The target is a YCII-related domain-containing protein from Chloroflexota, and the sequence may cover just one domain of it. The site is mostly helical, with nearby loops and a strand contributing.

Target sequence: MRPTRRICNLLTEGKAMKKTFATFFVPGPAWIAGKTSREQPYWTEHAAFLDKLFADGMVILGGPFANYSDLLVIIEADTEEQVHSLFKQDPFVLHNIIRVRAIREWLLFLDARRRA

Starting binder, an antibody Fv: VH: EVQLVESGAEVKKPGASVKVSCKASGYTFTSYAMHWVRQAPGQRLEWMGWIIPKNGLTKYSQKFQDRVTITRDTSASTAYMELSSLRSEDTAIYYCARLGGAGSLFFGSPEDYPKAYWGQGTLVTVSS VL: QSALTQPASVSGSPGQSITISCTGTSSELGPESPVSWFQQHPGKAPKLMLYDNSKRASGVSSRFSGSKSGNTASLTISGLQAEDEADYYCSSVAPRGTIVFGGGTKLTVL

The two are predicted to dock like this:
């Protein structure tokens, strides 16, 4: 008898099959040049949107690149379409302050952060 | 009305541990991060860490990460901060706080960004 | 853990305006690190005055205003009153989700 198959089924059935997505954002048409992200319209609502996703465990990592013009958000979801639909609700996306440049499934083979 | 009520003052010997509690009322405890901040007599505020009560995720100051443990009991709407291996320089007032819109670390609703609440503070005295 | 740099003390007369500075490194106070300001009277817990660099907390007088330029944030109190005499702390959100407080400034109203 191979207990591995039964154990695998239990792990699969008892845990959501989450995928990891890298979501890249760039300034959109309504971005005010020469201003930081916090100086953009709707910053408070945008920050609340991301904070809630982080507190809910959906956003794993997030922040701007050091050039401050681009953003990367690492998010767990079942499908890429769920990630697209989710970020349509971001006030910065809704008001064209930023745009989704790409959503790419990230096949995470090395993960030192989960050890902590 | 939002209230954060901390446990009473403590006197400890060097090398002991202390666990301070913070009972929240007047709001949904699991919807907001809880921070711990200390202040030694005549000194500046020092941030120790935060917890997200909904899932128990924590982040600690690098200064305290080897000695501090922040936990919560959601059924009691209570957060805890435990500091081990106490030294005399750990003598301080220890605050729990629901910080307002300190940027993306608020973890609450935007209408609450202008509001912050602090416990009354717990004096911990470490002496031989 | 380093502290943000604030002057140790500032003084002013009733009715005057004063400004308290808060300076840090790019990793502490860069463009994406929001600043909050707290007022603390002796024996009391801190009170939030400003958040997100310049937004006033609930119930805070419009005499309190804030700004940020480069790696320096400023708190300005206009029309000084005796009750403004307190310690003032800035704080910022640093990368990796940490909070850094300033060293504090004692404001005396003469």

All complexes here are computer models, and all outcomes are predictions drawn from them. Numbering is sequential along each chain. Binder residues are labelled heavy or light; the rest are the target's.

## Heavy 106

What does heavy F106Y do in CDR-H3?

Result: Predicted binding is about unchanged, so the starting design stays. With or without the added hydroxyl, the ring only grazes target D51.

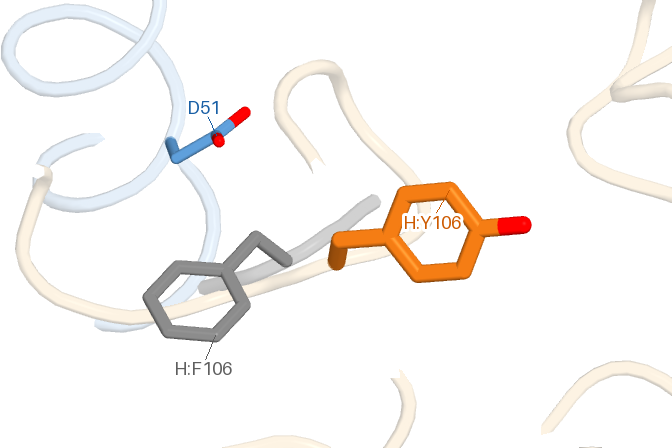
Heavy F106Y near target D51, with the old side chain gray, the new one orange and target residues blue. Each close-up shows one of several predicted models, with close polar atoms joined by dashes; the discussion ignores those that don't recur across predictions.

## Heavy 55 and 106

What happens with heavy N55K/F106Y, in CDR-H2 and CDR-H3?

Result: This mutant is predicted to bind better and becomes the best design so far. Heavy 55 trades a hydrogen bond to the backbone of target A55 for contact with D56, whose negative charge may suit lysine. The heavy Y106 backbone hydrogen-bonds to D51, while heavy F107 leaves F54. Since tyrosine alone made little difference, the lysine probably matters, by itself or in combination.

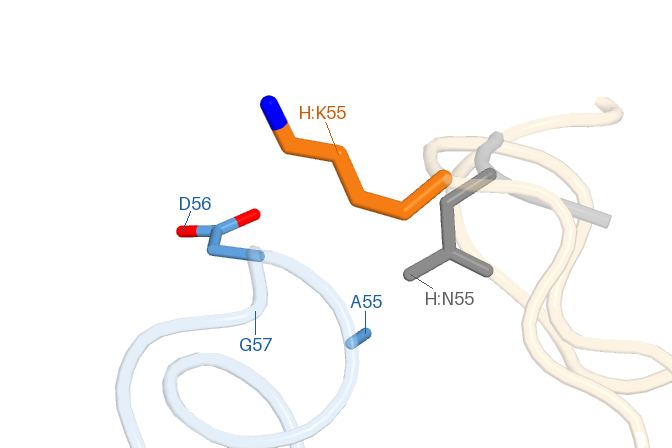
Heavy N55K with target A55, D56 and G57.

## Light 32

How does light E32P fare in CDR-L1?

Result: It performs about equally in silico and is not kept. Proline gives up hydrogen bonds to target T36 and S37 and contact with P64, but still meets Y68 and bonds to R38 through its backbone. The glutamate's bonds appear dispensable.

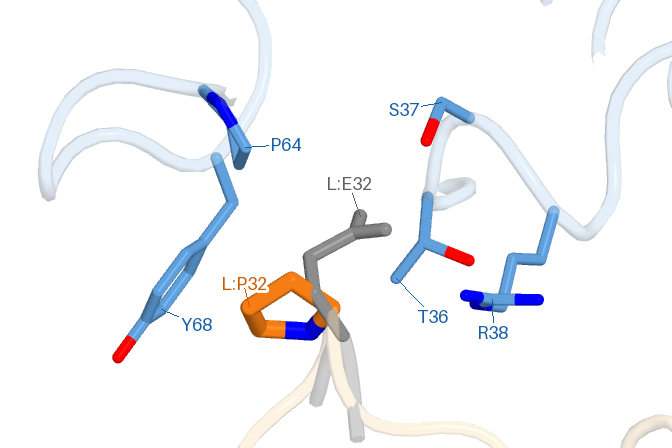
Light E32P with target T36, S37, R38, P64 and Y68.

## Heavy 105 and light 32

What about heavy L105G in CDR-H3 with light E32T?

Result: Predicted binding holds level, and neither swap is kept. Glycine removes a marginal contact with target D51. Threonine loses the hydrogen bonds to T36 and S37 but still rests against P64 and Y68.

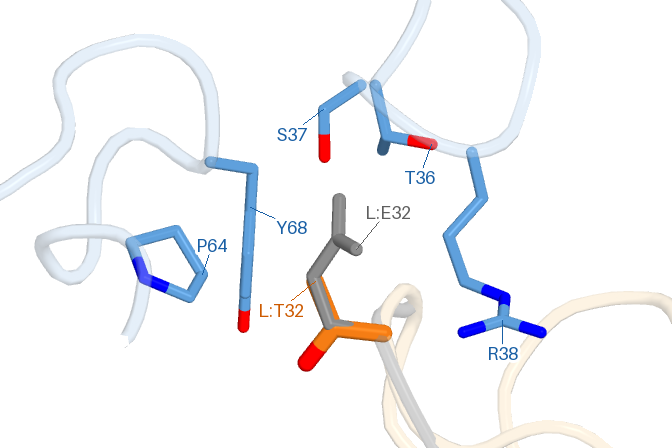
Light E32T with target T36, S37, R38, P64 and Y68.

## Heavy 52

What does heavy I52M do in CDR-H2?

Result: The prediction hardly moves, and isoleucine stays. Flexible methionine keeps target A55 but loses F54. New hydrogen bonds, from heavy Y113 to T44 and light E32 to R38, may compensate.

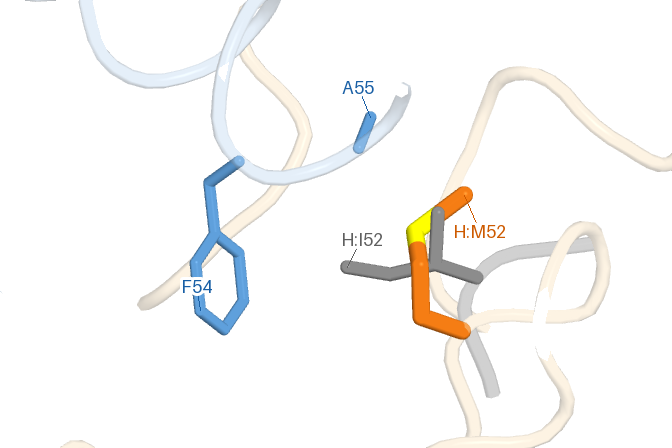
Heavy I52M with target F54 and A55.

## Heavy 113

How does heavy Y113H fare in CDR-H3?

Result: It is predicted to bind about as well and is set aside. Tyrosine lay against target T44 and hydrogen-bonded to the A48 backbone; the smaller histidine makes no lasting contact. The binder shifts, bringing heavy Y106 to R38 and P64 and heavy F107 to W43, which perhaps offsets the loss.

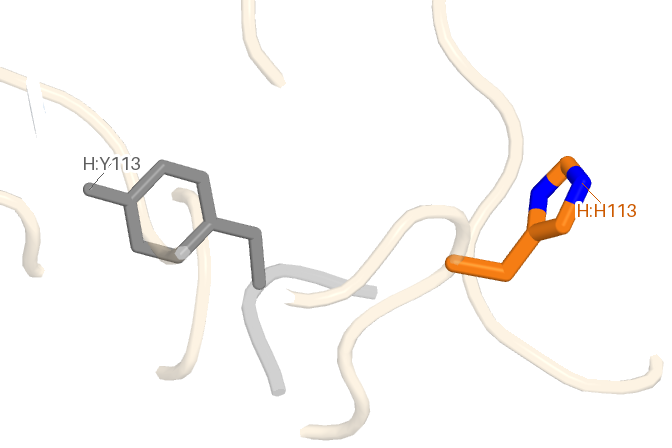
Heavy Y113H, with the old binder laid onto the new pose.

## Light 31

What follows from light P31L in CDR-L1?

Result: Predicted binding is similar, so proline stays. Leucine leaves target Y68 and only brushes T36 and R38. Heavy Y106 gains A48, and R38 changes its salt bridge partner from light D52 to light E32.

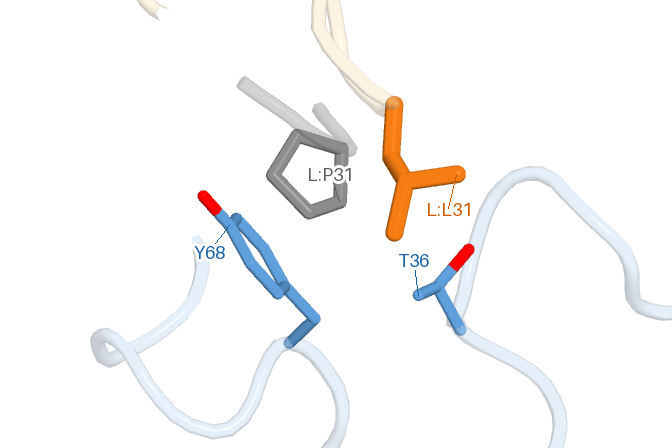
Light P31L with target T36 and Y68.

## Heavy 104 and light 97

What happens with heavy S104G in CDR-H3 and light G97N in CDR-L3?

Result: The pair is predicted to strengthen binding, and both swaps are carried forward. Heavy 104 skims target D51 before and after, and light N97 comes just within reach of F54. Heavy Y106 gains contact with A48. Glycine's flexibility may help the loop settle, but neither swap is tested alone.

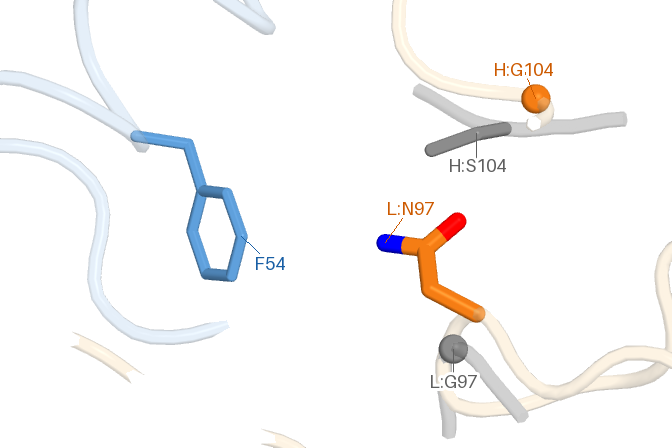
Heavy S104G and light G97N with target F54.

## Heavy 106 and light 34

How does heavy Y106L fare with light P34D in CDR-L1?

Result: This mutant is predicted to bind far worse and is dropped. Leucine loses the tyrosine's close fit against target A47 and A48 and its backbone hydrogen bond to D51. Aspartate adds a salt bridge to the contact proline made with R38, but light D52 loses its own. Heavy P110 and Y113 gain contacts, to no avail. Losing either the broad ring or the rigid proline could be responsible.

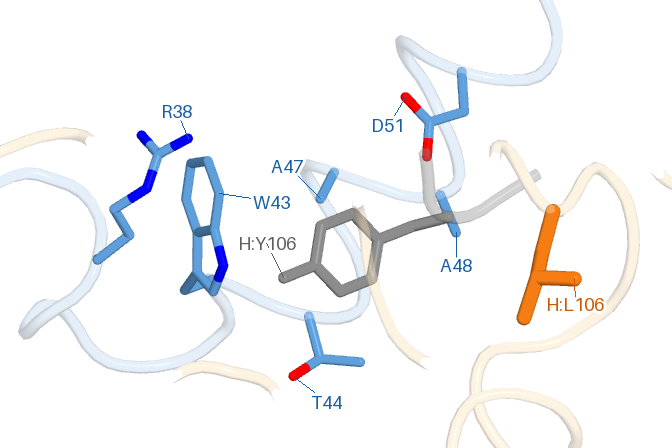
Heavy Y106L with target R38, W43, T44, A47, A48 and D51.

## Heavy 105 and light 34

What about heavy L105Q with light P34E?

Result: The combination underperforms badly in silico and is discarded. Leucine now nestles against target D51 and F54, whereas polar glutamine merely grazes R38 and D51. Heavy Y106 loses A48, and heavy F107 loses D51 and A55. Light E34 forms a salt bridge with R38 and light E32 gains hydrogen bonds, but these apparently cannot make up for a loosened CDR-H3.

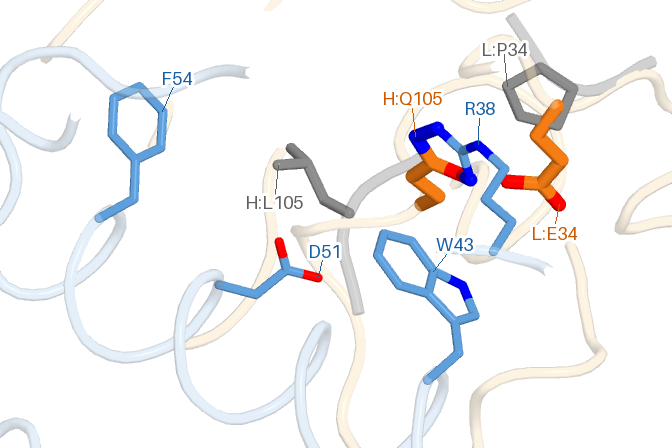
Heavy L105Q and light P34E with target R38, W43, D51 and F54.

## Heavy 99 and 106

What does heavy L99G/Y106F do in CDR-H3?

Result: It is predicted to weaken binding and is not kept. Phenylalanine loses target A47, A48 and the hydrogen bond to D51. Heavy 99 has no stable target contact in either form, though its leucine could support the loop from within.

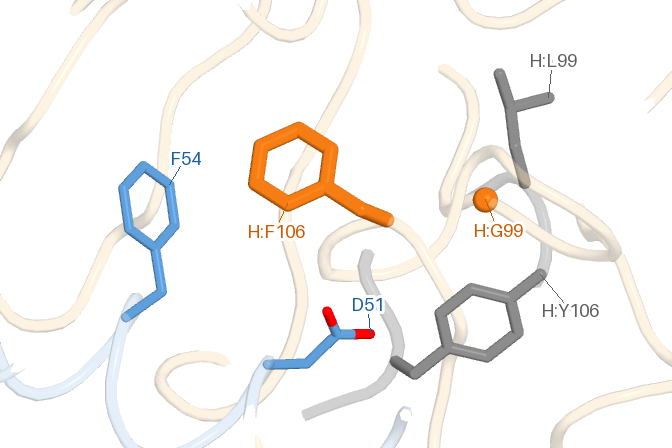
Heavy L99G/Y106F with target D51 and F54, the old binder laid onto the new pose.

## Heavy 113 and light 32

How does heavy Y113L fare with light E32Q?

Result: The two leave predicted binding much the same and are not adopted. Leucine retains only a faint touch on target T44. Neutral glutamine keeps P64 and Y68, reaches R38 and hydrogen-bonds to S37, suggesting again that light 32 needs no charge.

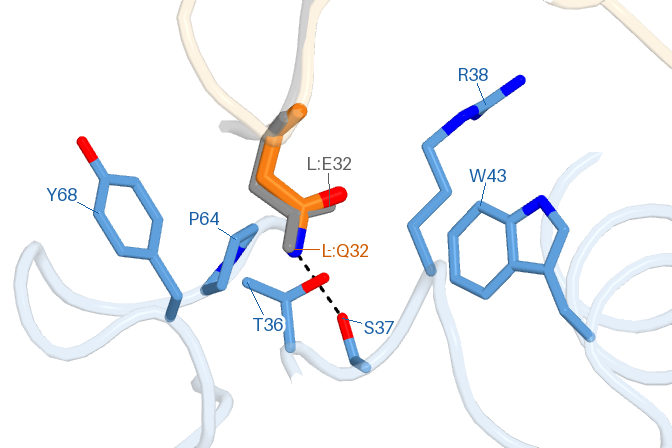
Light E32Q with target T36, S37, R38, W43, P64 and Y68.

## Heavy 55 and 106 again

What happens when heavy K55N/Y106F restores two starting residues?

Result: The reversal is predicted to impair binding, so lysine and tyrosine remain. Asparagine loses target D56 and only skims A55 and G57. Phenylalanine keeps the backbone hydrogen bond to D51 but loses A47 and A48, so that bond alone seems insufficient.

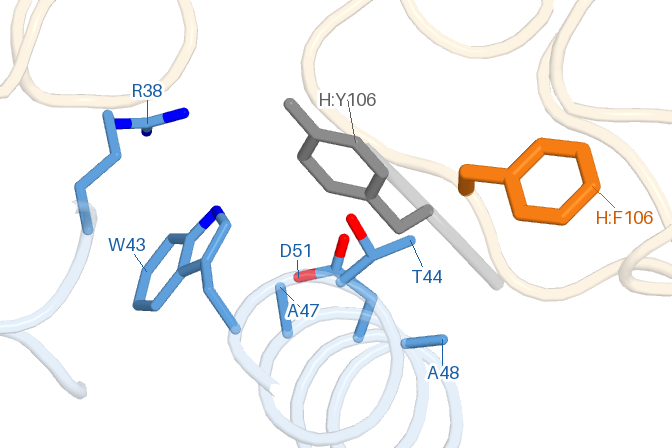
Heavy Y106F with target R38, W43, T44, A47, A48 and D51.

## Heavy 58

What does heavy T58L do in CDR-H2?

Result: The predicted effect is negligible, and threonine stays. Neither side chain holds a contact with the target.

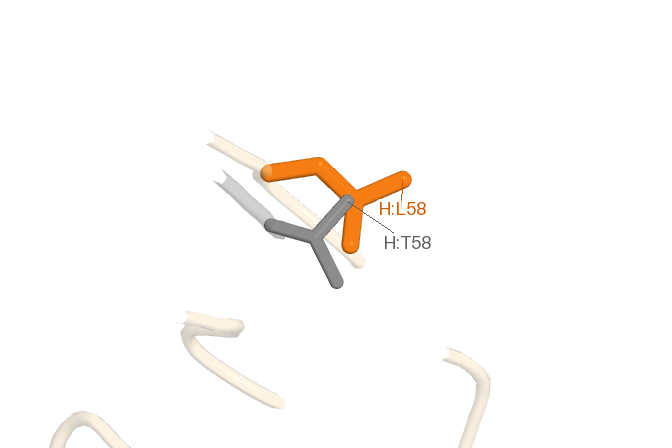
Close-up of heavy T58L.

## Heavy 107

How does heavy F107L fare in CDR-H3?

Result: It outperforms the best design so far in silico and takes its place. Leucine keeps target D51 and A55 while giving up K52. The smaller side chain may sit more easily against the helix, though the contacts alone do not explain the gain.

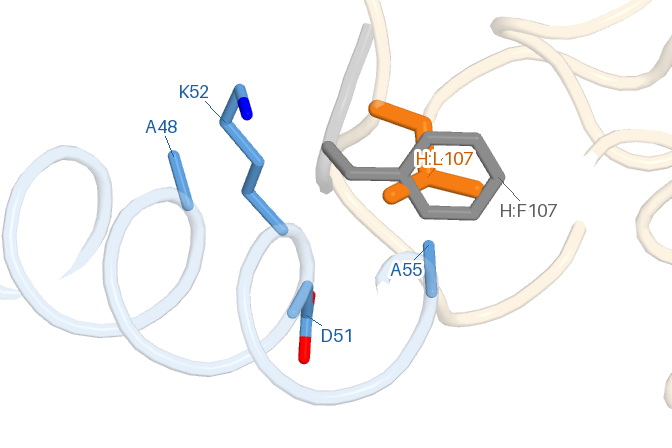
Heavy F107L with target A48, D51, K52 and A55.

## Heavy 104 and light 52

What about heavy G104R with light D52W in CDR-L2?

Result: Predicted binding is far worse, and both swaps are dropped. Where glycine just brushed target D51, arginine puts a positive charge near R38. Tryptophan meets T44 but forfeits the aspartate's salt bridge to R38. Heavy L105 loses D51, and heavy Y106 and light K55 lose T44. Both swaps plausibly make the surroundings of R38 less favorable.

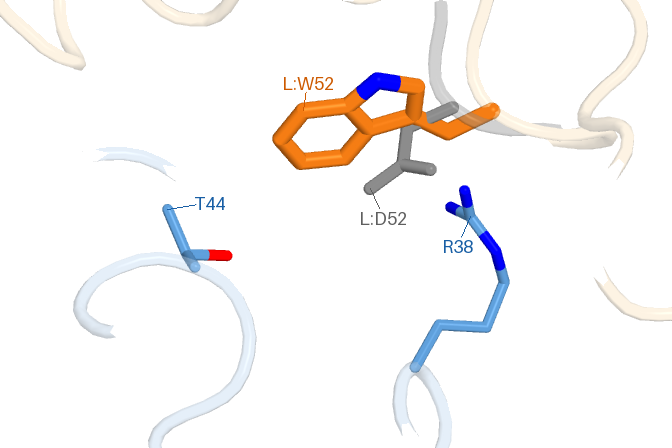
Light D52W with target R38 and T44.

## Heavy 57 and 105

What happens with heavy L57I/L105R, in CDR-H2 and CDR-H3?

Result: This mutant is predicted to weaken binding sharply and is not kept. Isoleucine preserves the contact with target F54, but arginine abandons D51 and F54 for W43. Heavy Y106 loses T44 and A48, and heavy L107 loses D51, despite gains at heavy P110 and light E32. Arginine looks the likelier cause, though it is not tested alone.

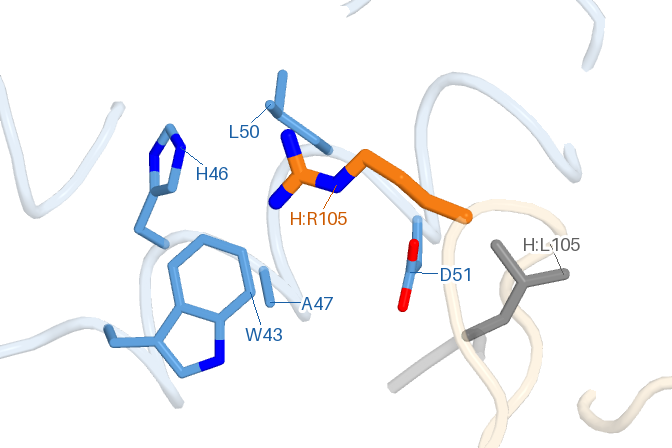
Heavy L105R with target W43, H46, A47, L50 and D51, the old binder laid onto the new pose.

## What the target wants

The best design overall carries heavy N55K/S104G/F106Y/F107L and light G97N. It is predicted to bind far better than the start, with a confidently modelled interface.

Final sequence: VH: EVQLVESGAEVKKPGASVKVSCKASGYTFTSYAMHWVRQAPGQRLEWMGWIIPKKGLTKYSQKFQDRVTITRDTSASTAYMELSSLRSEDTAIYYCARLGGAGGLYLGSPEDYPKAYWGQGTLVTVSS VL: QSALTQPASVSGSPGQSITISCTGTSSELGPESPVSWFQQHPGKAPKLMLYDNSKRASGVSSRFSGSKSGNTASLTISGLQAEDEADYYCSSVAPRNTIVFGGGTKLTVL

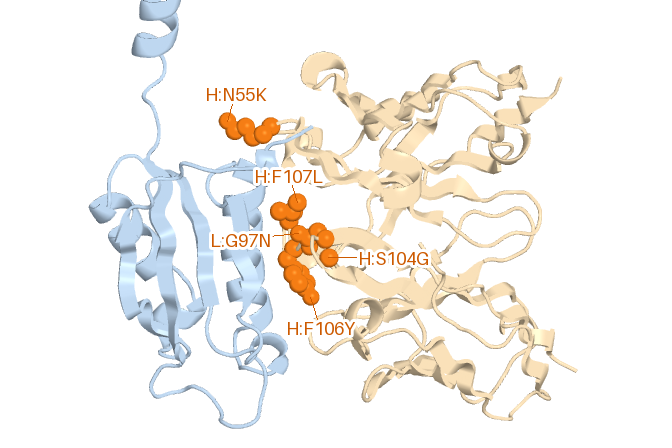
The final complex, with the target pale blue, the binder pale orange and side chains that differ from the start as orange spheres.

The predictions favor a CDR-H3 lying closely along the target surface from T44 to A55. That means tyrosine at heavy 106 over T44, A47 and A48, and leucines at heavy 105 and 107 flanking D51, although glycine at heavy 105 is tolerated in an earlier design. Hydrophobic heavy W50, I52 and L57 cover target F54.

Charges complement this core: heavy K54 and K55 face target D56, while light E32 and D52 pair with R38. Light 31 and 32 and heavy 52, 58 and 113 accept the swaps tried without predicted gain.

The predictions argue against arginine at heavy 104, long polar side chains at heavy 105, leucine or phenylalanine at heavy 106, acids in place of light P34, and tryptophan in place of light D52. Each warning comes from paired swaps, so individual blame is uncertain. In these models, a new salt bridge does not make up for loosening CDR-H3.